# Interface mutations in a minibinder against a bacterial ADP-ribosylglycohydrolase

The target was a bacterial ADP-ribosylglycohydrolase.

Target sequence: MSHVCPICAVVLEPMPRYPRYVCENCATRAVTAEGRPLVFGNEGLSGGFIAQYADTGEPYDSHACWIDGIPCHADEHRFGGIVIEVLA

Starting binder sequence: QLLKEFVALLTKQAARIMTDEDLKIDLLVAGRRVLRLIRRLEDGDGDGDDDGDRESFHTRRQALIFLIRMYRYVEEEQEQQQQ

Predicted starting complex, target first:
């Protein structure tokens, strides 16, 4: 079954564990509720979620983000990298 | 480059061993995402600017994270099958 990005509707490969995931292009537009840009990453090789304000590098102590006004949740993919999903 | 070949080969071997179909699908998709990052490095001209060096480091780091996590999931699945 195919998956489409819930933000921009581009066709994506399905990820059964992450059924609401957004495409990589939309993920680059993630911001805080105030509109400040965010970056996410794996804290270490063994795991760890890290989020930072993209403009200052300050820690952002939350998984919450917004893409085009749509509330989302960012977390680690189980095989590494970051997955952002639209909230149910 | 050798990293691309390792990621592709090891992903295929892990997928053959795994029995959980959803896990295999997630693994294959994650593997293709890492391979895209590596291909972007190969398509770059390697001009050595700061952006290129950071992109190379990031790509190698992401590949290592993927391989380590893939190995741990394969090991855990084999232990479950032996129990």
């Amino acid at each position: 079954m195919s998956h489409v990005c819930p933000i921009c509707a581009v066709v994506l490969e399905p990820m059964p564990r992450y059924p609401r995931y957004v495409c990589e292009n939309c993920a680059t537009r993630a911001v805080t509720a105030e509109g400040r840009p965010l970056v996410f990453g794996n804290e270490g090789l063994s795991g760890g979620f890290i989020a930072q304000y993209a403009d200052t590098g300050e820690p952002y102590d939350s998984h919450a983000c917004w893409i085009d006004g749509i509330p989302c949740h960012a977390d680690e993919h189980r095989f590494g990298g970051i997955v952002i999903e639209v909230l149910a | 480059q050798l990293l691309k070949e390792f990621v592709a080969l090891l992903t295929k071997q892990a997928a053959r061993i795994m029995t959980d179909e959803d896990l295999k699908i997630d693994l294959l998709v994650a593997g293709r995402r890492v391979l895209r990052l590596i291909r972007r490095l190969e398509d770059g001209d390697g001009d050595g600017d700061d952006d290129g060096d950071r992109e190379s480091f990031h790509t190698r780091r992401q590949a290592l994270i993927f391989l380590i996590r893939m190995y741990r999931y394969v090991e855990e699945e084999q232990e479950q099958q032996q129990q």

Nothing was measured experimentally; all structures and effects on binding are model predictions.

## Round 1: Asp26Asn/Arg69Tyr

Asp26Asn/Arg69Tyr gave a far poorer predicted binder than the starting design. Binder Asp26 (helix 2) and Arg69 (helix 3) had formed salt bridges with target Arg78 and Glu76, respectively. Removing both charges may have been costly, but the variant could not be placed reliably, and the two effects were not separable.

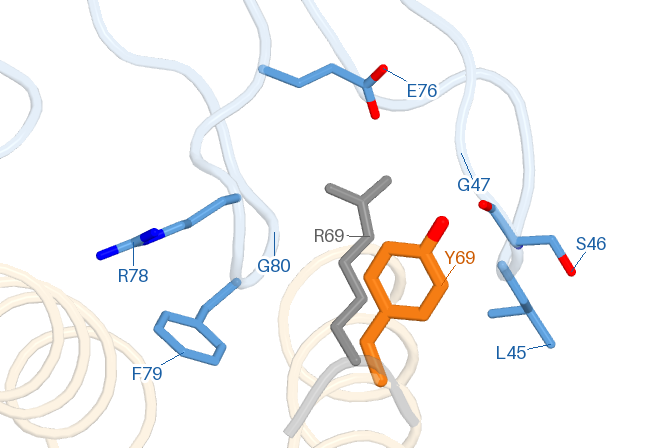
Arg69Tyr overlaid on the earlier pose, with the old side chain gray, the new one orange, and target residues including Glu76, Arg78 and Phe79 blue. Each close-up shows one of several predicted models, with close polar atoms joined by dashes; only those that persist from model to model count as bonds in the text.

## Round 2: Asp26Val

Asp26Val alone made the starting design a much poorer predicted binder. Aspartate had paired with target Arg78 and rested against Phe79. Valine is branched and nonpolar, so lost polar contact was a plausible cause, although the modelled complex was too uncertain to confirm it.

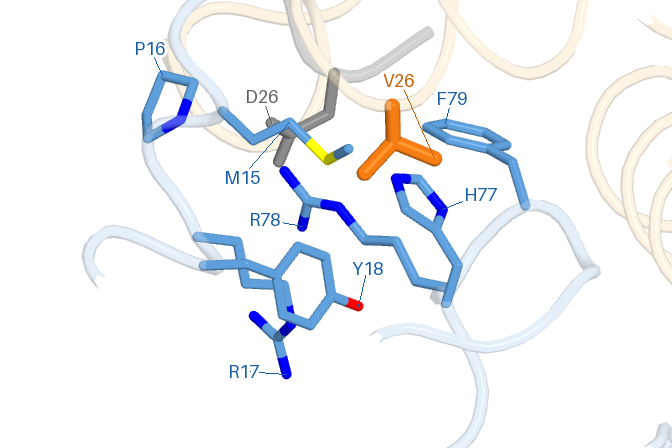
Asp26Val overlaid on the earlier pose, near target Arg17, Arg78 and Phe79.

## Round 3: Val29Leu/Arg33Val

The helix 2 variant Val29Leu/Arg33Val was a poorer predicted binder. Binder Val29 had touched target Glu13 and Met15, while Arg33 had reached target Met15, Glu24 and the Ile82 backbone. No dependable placement emerged. Valine cannot reproduce arginine's salt bridge or hydrogen bond, but the leucine may also have contributed.

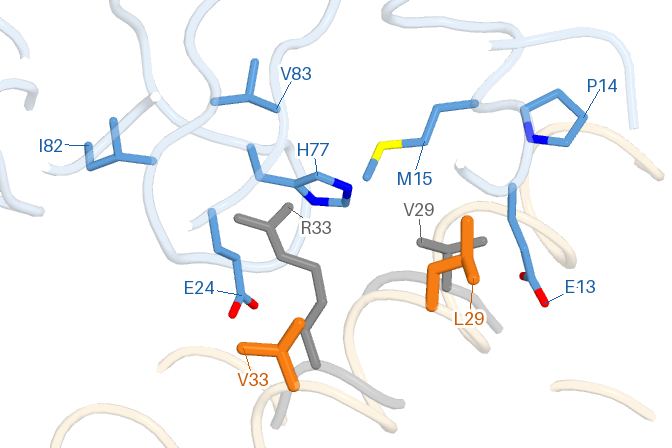
Val29Leu/Arg33Val with target Glu13, Met15, Glu24 and Ile82.

## Round 4: Val29Ile/Arg61Thr

Val29Ile/Arg61Thr produced a poorer predicted binder. Ile29 kept contact with target Met15 but not Glu13. On helix 3, Arg61 had hydrogen-bonded to the backbone of target Asn42 and Glu43, whereas the short threonine only grazed target Leu45. Binder Arg40 also lost its salt bridge to target Glu24. A new bond from binder Gln62 to the target Gly81 backbone apparently did not compensate.

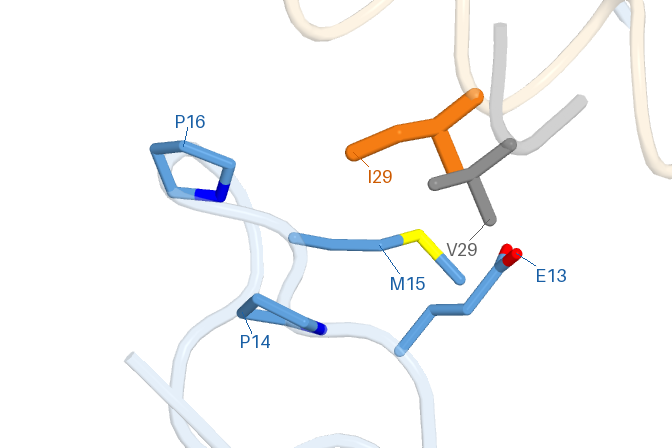
Val29Ile with target Glu13, Pro14, Met15 and Pro16.

## Round 5: Asp26Glu/Tyr73Leu

With Asp26Glu/Tyr73Leu, the design was a poorer predicted binder. The longer Glu26 exchanged the salt bridge with target Arg78 for contacts with Pro16 and Arg17, including a backbone hydrogen bond. Leu73, on helix 3, still lay against target Arg78 and Phe79, while binder Met18 lost contact with Phe79. This round alone could not assign the loss to either mutation.

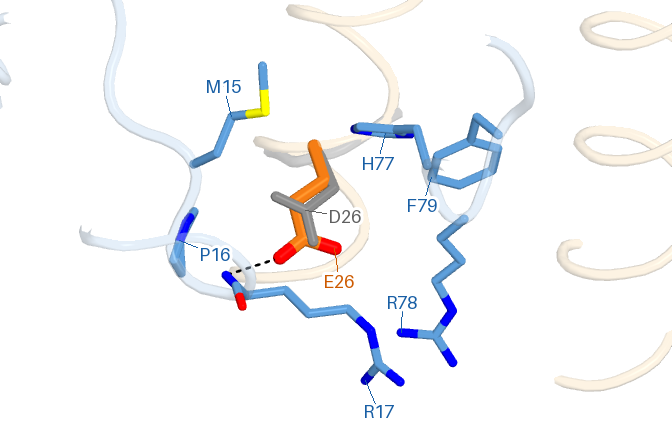
Asp26Glu with target Pro16, Arg17, Arg78 and Phe79.

## Round 6: Leu23Gln/Leu27Met

Leu23Gln/Leu27Met, on helix 2, gave a better predicted binder and replaced the starting design as the running best. Leu23 had lain against target Arg78 and Phe79; glutamine instead contacted Arg17 and Arg78, hydrogen-bonding to the latter. Met27 preserved the contact with target Phe79. Binder Asp26 gave up its salt bridge and settled against target Met15, Arg17 and Tyr18. An amide may suit the target's arginines better than leucine does, although neither mutation was tested alone.

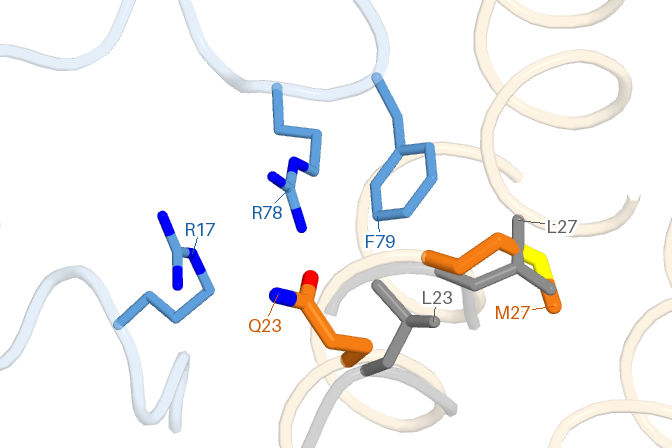
Leu23Gln/Leu27Met with target Arg17, Arg78 and Phe79.

## Round 7: Phe66Tyr/Ile68Glu

The helix 3 variant Phe66Tyr/Ile68Glu was a far poorer predicted binder than the new running best. Tyr66 retained phenylalanine's contact with target Phe79, but Glu68 scarcely reached target Leu45, against which isoleucine had packed. A charge beside that leucine was probably unfavorable, and the added hydroxyl may have been too.

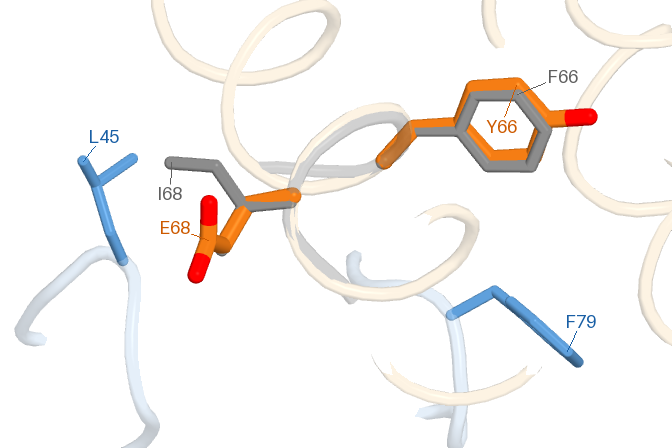
Phe66Tyr/Ile68Glu with target Leu45 and Phe79.

## Round 8: Arg40Gln/Phe66Glu

Arg40Gln/Phe66Glu yielded a much poorer predicted binder. In the running best, Arg40 on helix 2 only brushed target Glu24, whereas Phe66 packed against target Phe79. Replacing that aromatic contact with a carboxylate seemed the likelier cause, but the variant's position on the target was uncertain and neither change was isolated.

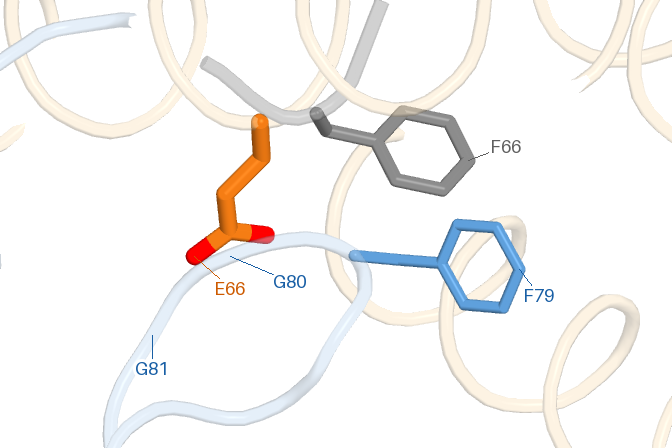
Phe66Glu overlaid on the earlier pose, near target Phe79, Gly80 and Gly81.

## Round 9: Tyr73Leu

Tyr73Leu by itself gave a poorer predicted binder. Like tyrosine, leucine touched target Arg78 and Phe79, but binder Gln23 shifted its packing from target Arg17 and Arg78 to Phe79. A broad aromatic ring may cover the arginine and phenylalanine better than leucine can.

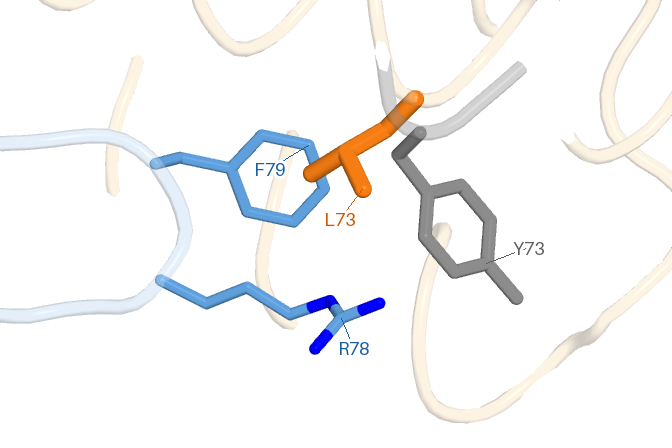
Tyr73Leu with target Arg78 and Phe79.

## Round 10: Arg36Tyr

Arg36Tyr, on helix 2, resulted in a poorer predicted binder. Arginine had formed a salt bridge with target Glu24, and the neutral tyrosine found no persistent partner. This suggested that a positive charge was useful near that acid.

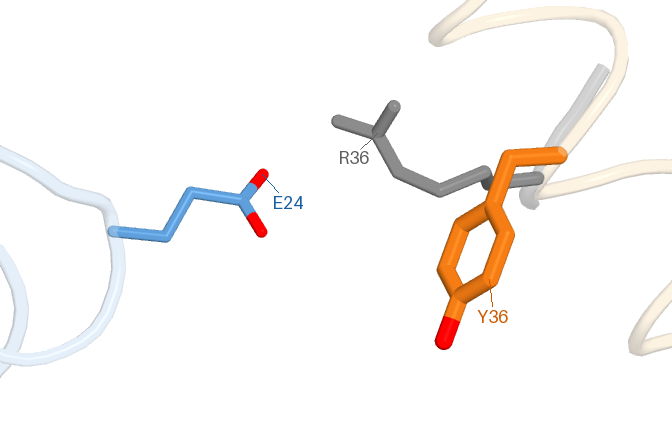
Arg36Tyr with target Glu24.

## Round 11: Asp26Glu

Asp26Glu, now alongside Gln23 and Met27, made a far poorer predicted binder. Glutamate kept aspartate's hydrogen bond to the target Arg17 backbone and most of its packing, trading target Tyr18 for Pro16. Binder Gln23 lost contact with target Arg17. These modest changes did not explain so large a decline.

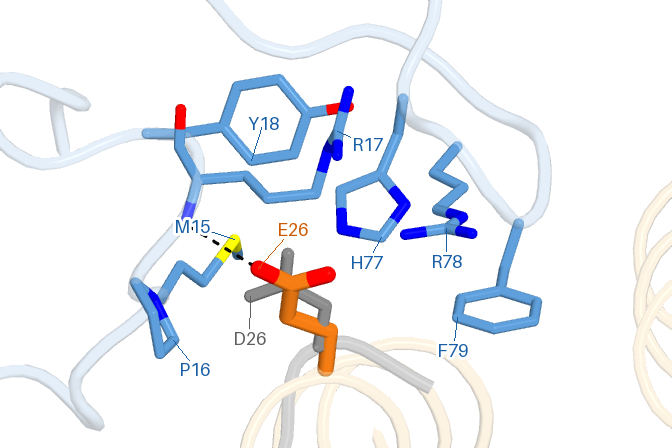
Asp26Glu with target Met15, Pro16, Arg17 and Tyr18.

## Round 12: Ala30Gly/Ile65Gln

The Ala30Gly/Ile65Gln variant was a much poorer predicted binder. Ala30 had lightly touched target His77 and Phe79, and Ile65 had packed against target Asn42 and Leu45. The new complex could not be modelled with confidence. Glycine may have destabilized helix 2, glutamine may have weakened the nonpolar face of helix 3, or both.

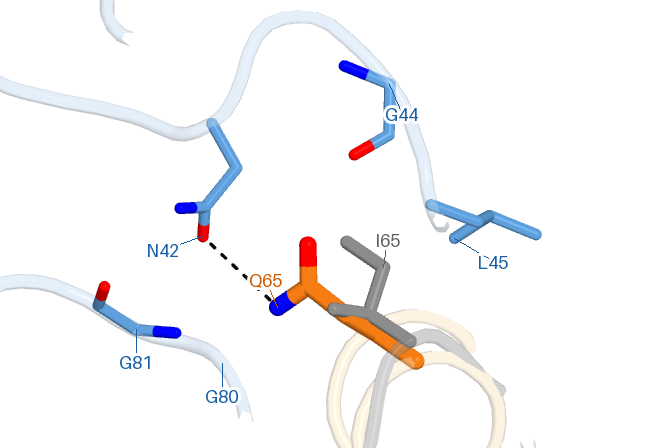
Ile65Gln with target Asn42, Leu45 and Gly80.

## Round 13: Ala30Ile

Ala30Ile produced a better predicted binder and was carried into the running best. Isoleucine packed against target His77 and Phe79, which alanine had hardly reached, and probably filled spare space beside their rings. Binder Asp26 also gained contact with target His77. The improvement came despite the loss of Asp26's hydrogen bond to the target Arg17 backbone and of binder Arg36's salt bridge to target Glu24.

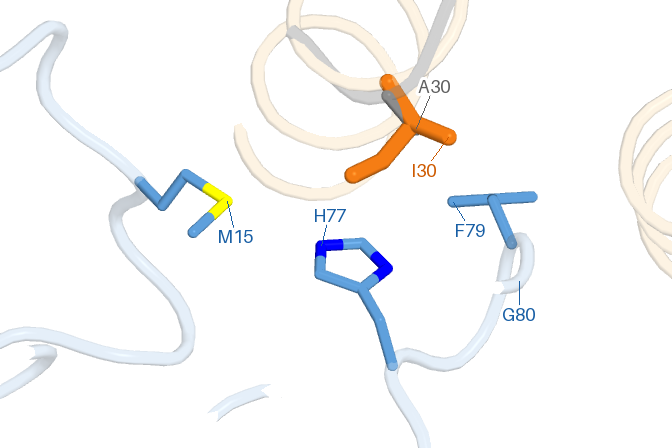
Ala30Ile with target Met15, His77 and Phe79.

## Round 14: Gln23Leu/Arg69Asn

Gln23Leu/Arg69Asn turned the running best into a far poorer predicted binder. Restoring Leu23 removed the hydrogen bond to target Arg78. Arg69 had paired with target Glu76, bonded to the Gly44 backbone and packed against Phe79 and Gly80; the shorter, neutral asparagine kept only Phe79. New salt bridges, from binder Arg33 to target Glu24 and from binder Glu76 to target Arg78, apparently did not offset the combined losses.

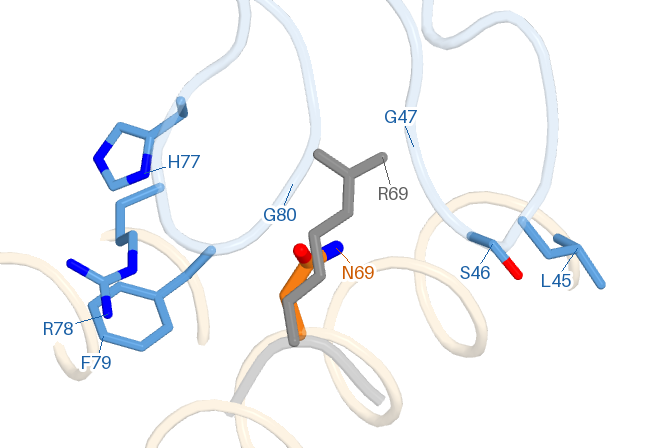
Arg69Asn with target Leu45, His77, Phe79 and Gly80.

## Round 15: Asp26Glu

Asp26Glu, this time with Ile30 present, gave a better predicted binder and became the running best. Aspartate had made only packing contacts in this background. Glutamate left target Phe79 but formed a salt bridge with Arg17 and hydrogen bonds to its backbone and to His77. Binder Arg33 also regained its links to target Glu24 and the Ile82 backbone. Only Ile30 distinguished this variant from that of round 11, so its packing may have positioned the longer acid to make these bonds.

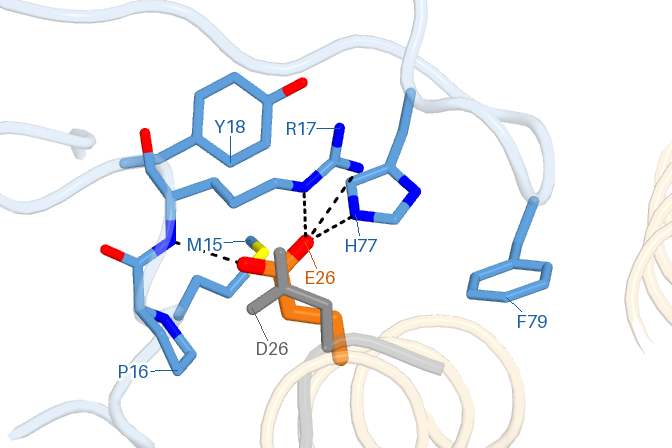
Asp26Glu with target Pro16, Arg17, Tyr18 and His77.

## Round 16: Arg61Ile

Arg61Ile led to a poorer predicted binder. Arginine's hydrogen bonds to the backbone of target Asn42 and Glu43 disappeared, and isoleucine made no lasting contact. As with threonine in round 4, the replacement was probably too short to serve this stretch of backbone, and it also lacked a side-chain hydrogen-bond donor.

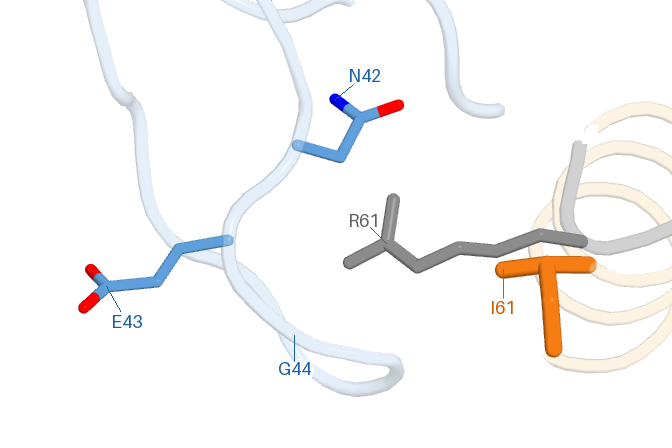
Arg61Ile with target Asn42, Glu43 and Gly44.

## Leu23Gln/Asp26Glu/Leu27Met/Ala30Ile

The best design overall carried Leu23Gln/Asp26Glu/Leu27Met/Ala30Ile, all on helix 2. It was a far better predicted binder than the starting design, with a confidently modelled interface.

Final binder sequence: QLLKEFVALLTKQAARIMTDEDQKIEMLVIGRRVLRLIRRLEDGDGDGDDDGDRESFHTRRQALIFLIRMYRYVEEEQEQQQQ

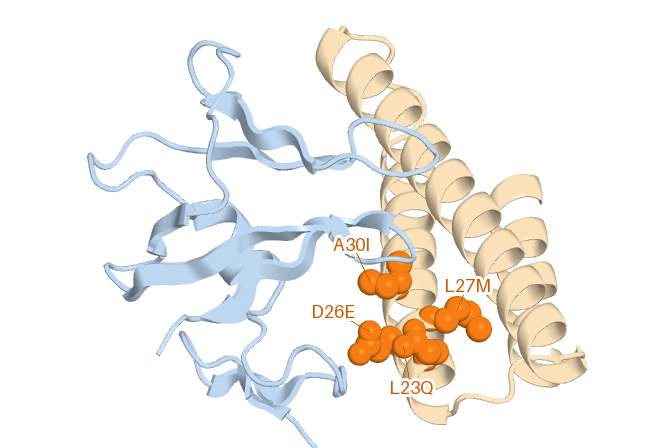
The final complex, with the target pale blue, the binder pale orange and side chains that differ from the start as orange spheres.

The predictions favored nonpolar and aromatic side chains around target Phe79, supplied by binder Met27, Ile30, Phe66 and Tyr73, with binder Ile65 and Ile68 covering target Leu45. Beside this core, they favored an amide at binder position 23 for target Arg78 and an acid at position 26 for target Arg17 and His77. Glutamate was preferred there only once Ile30 was present. Long, positively charged side chains suited the target's acids and backbone: binder Arg33 and Arg36 at target Glu24, Arg69 at target Glu76, and Arg61 at target Asn42 and Glu43.

Single mutations argued against valine at binder position 26, tyrosine at 36, isoleucine at 61 and leucine at 73. Less directly, paired mutations argued against shortening binder Arg33 or Arg69, or placing polar or charged groups at positions 65, 66 and 68.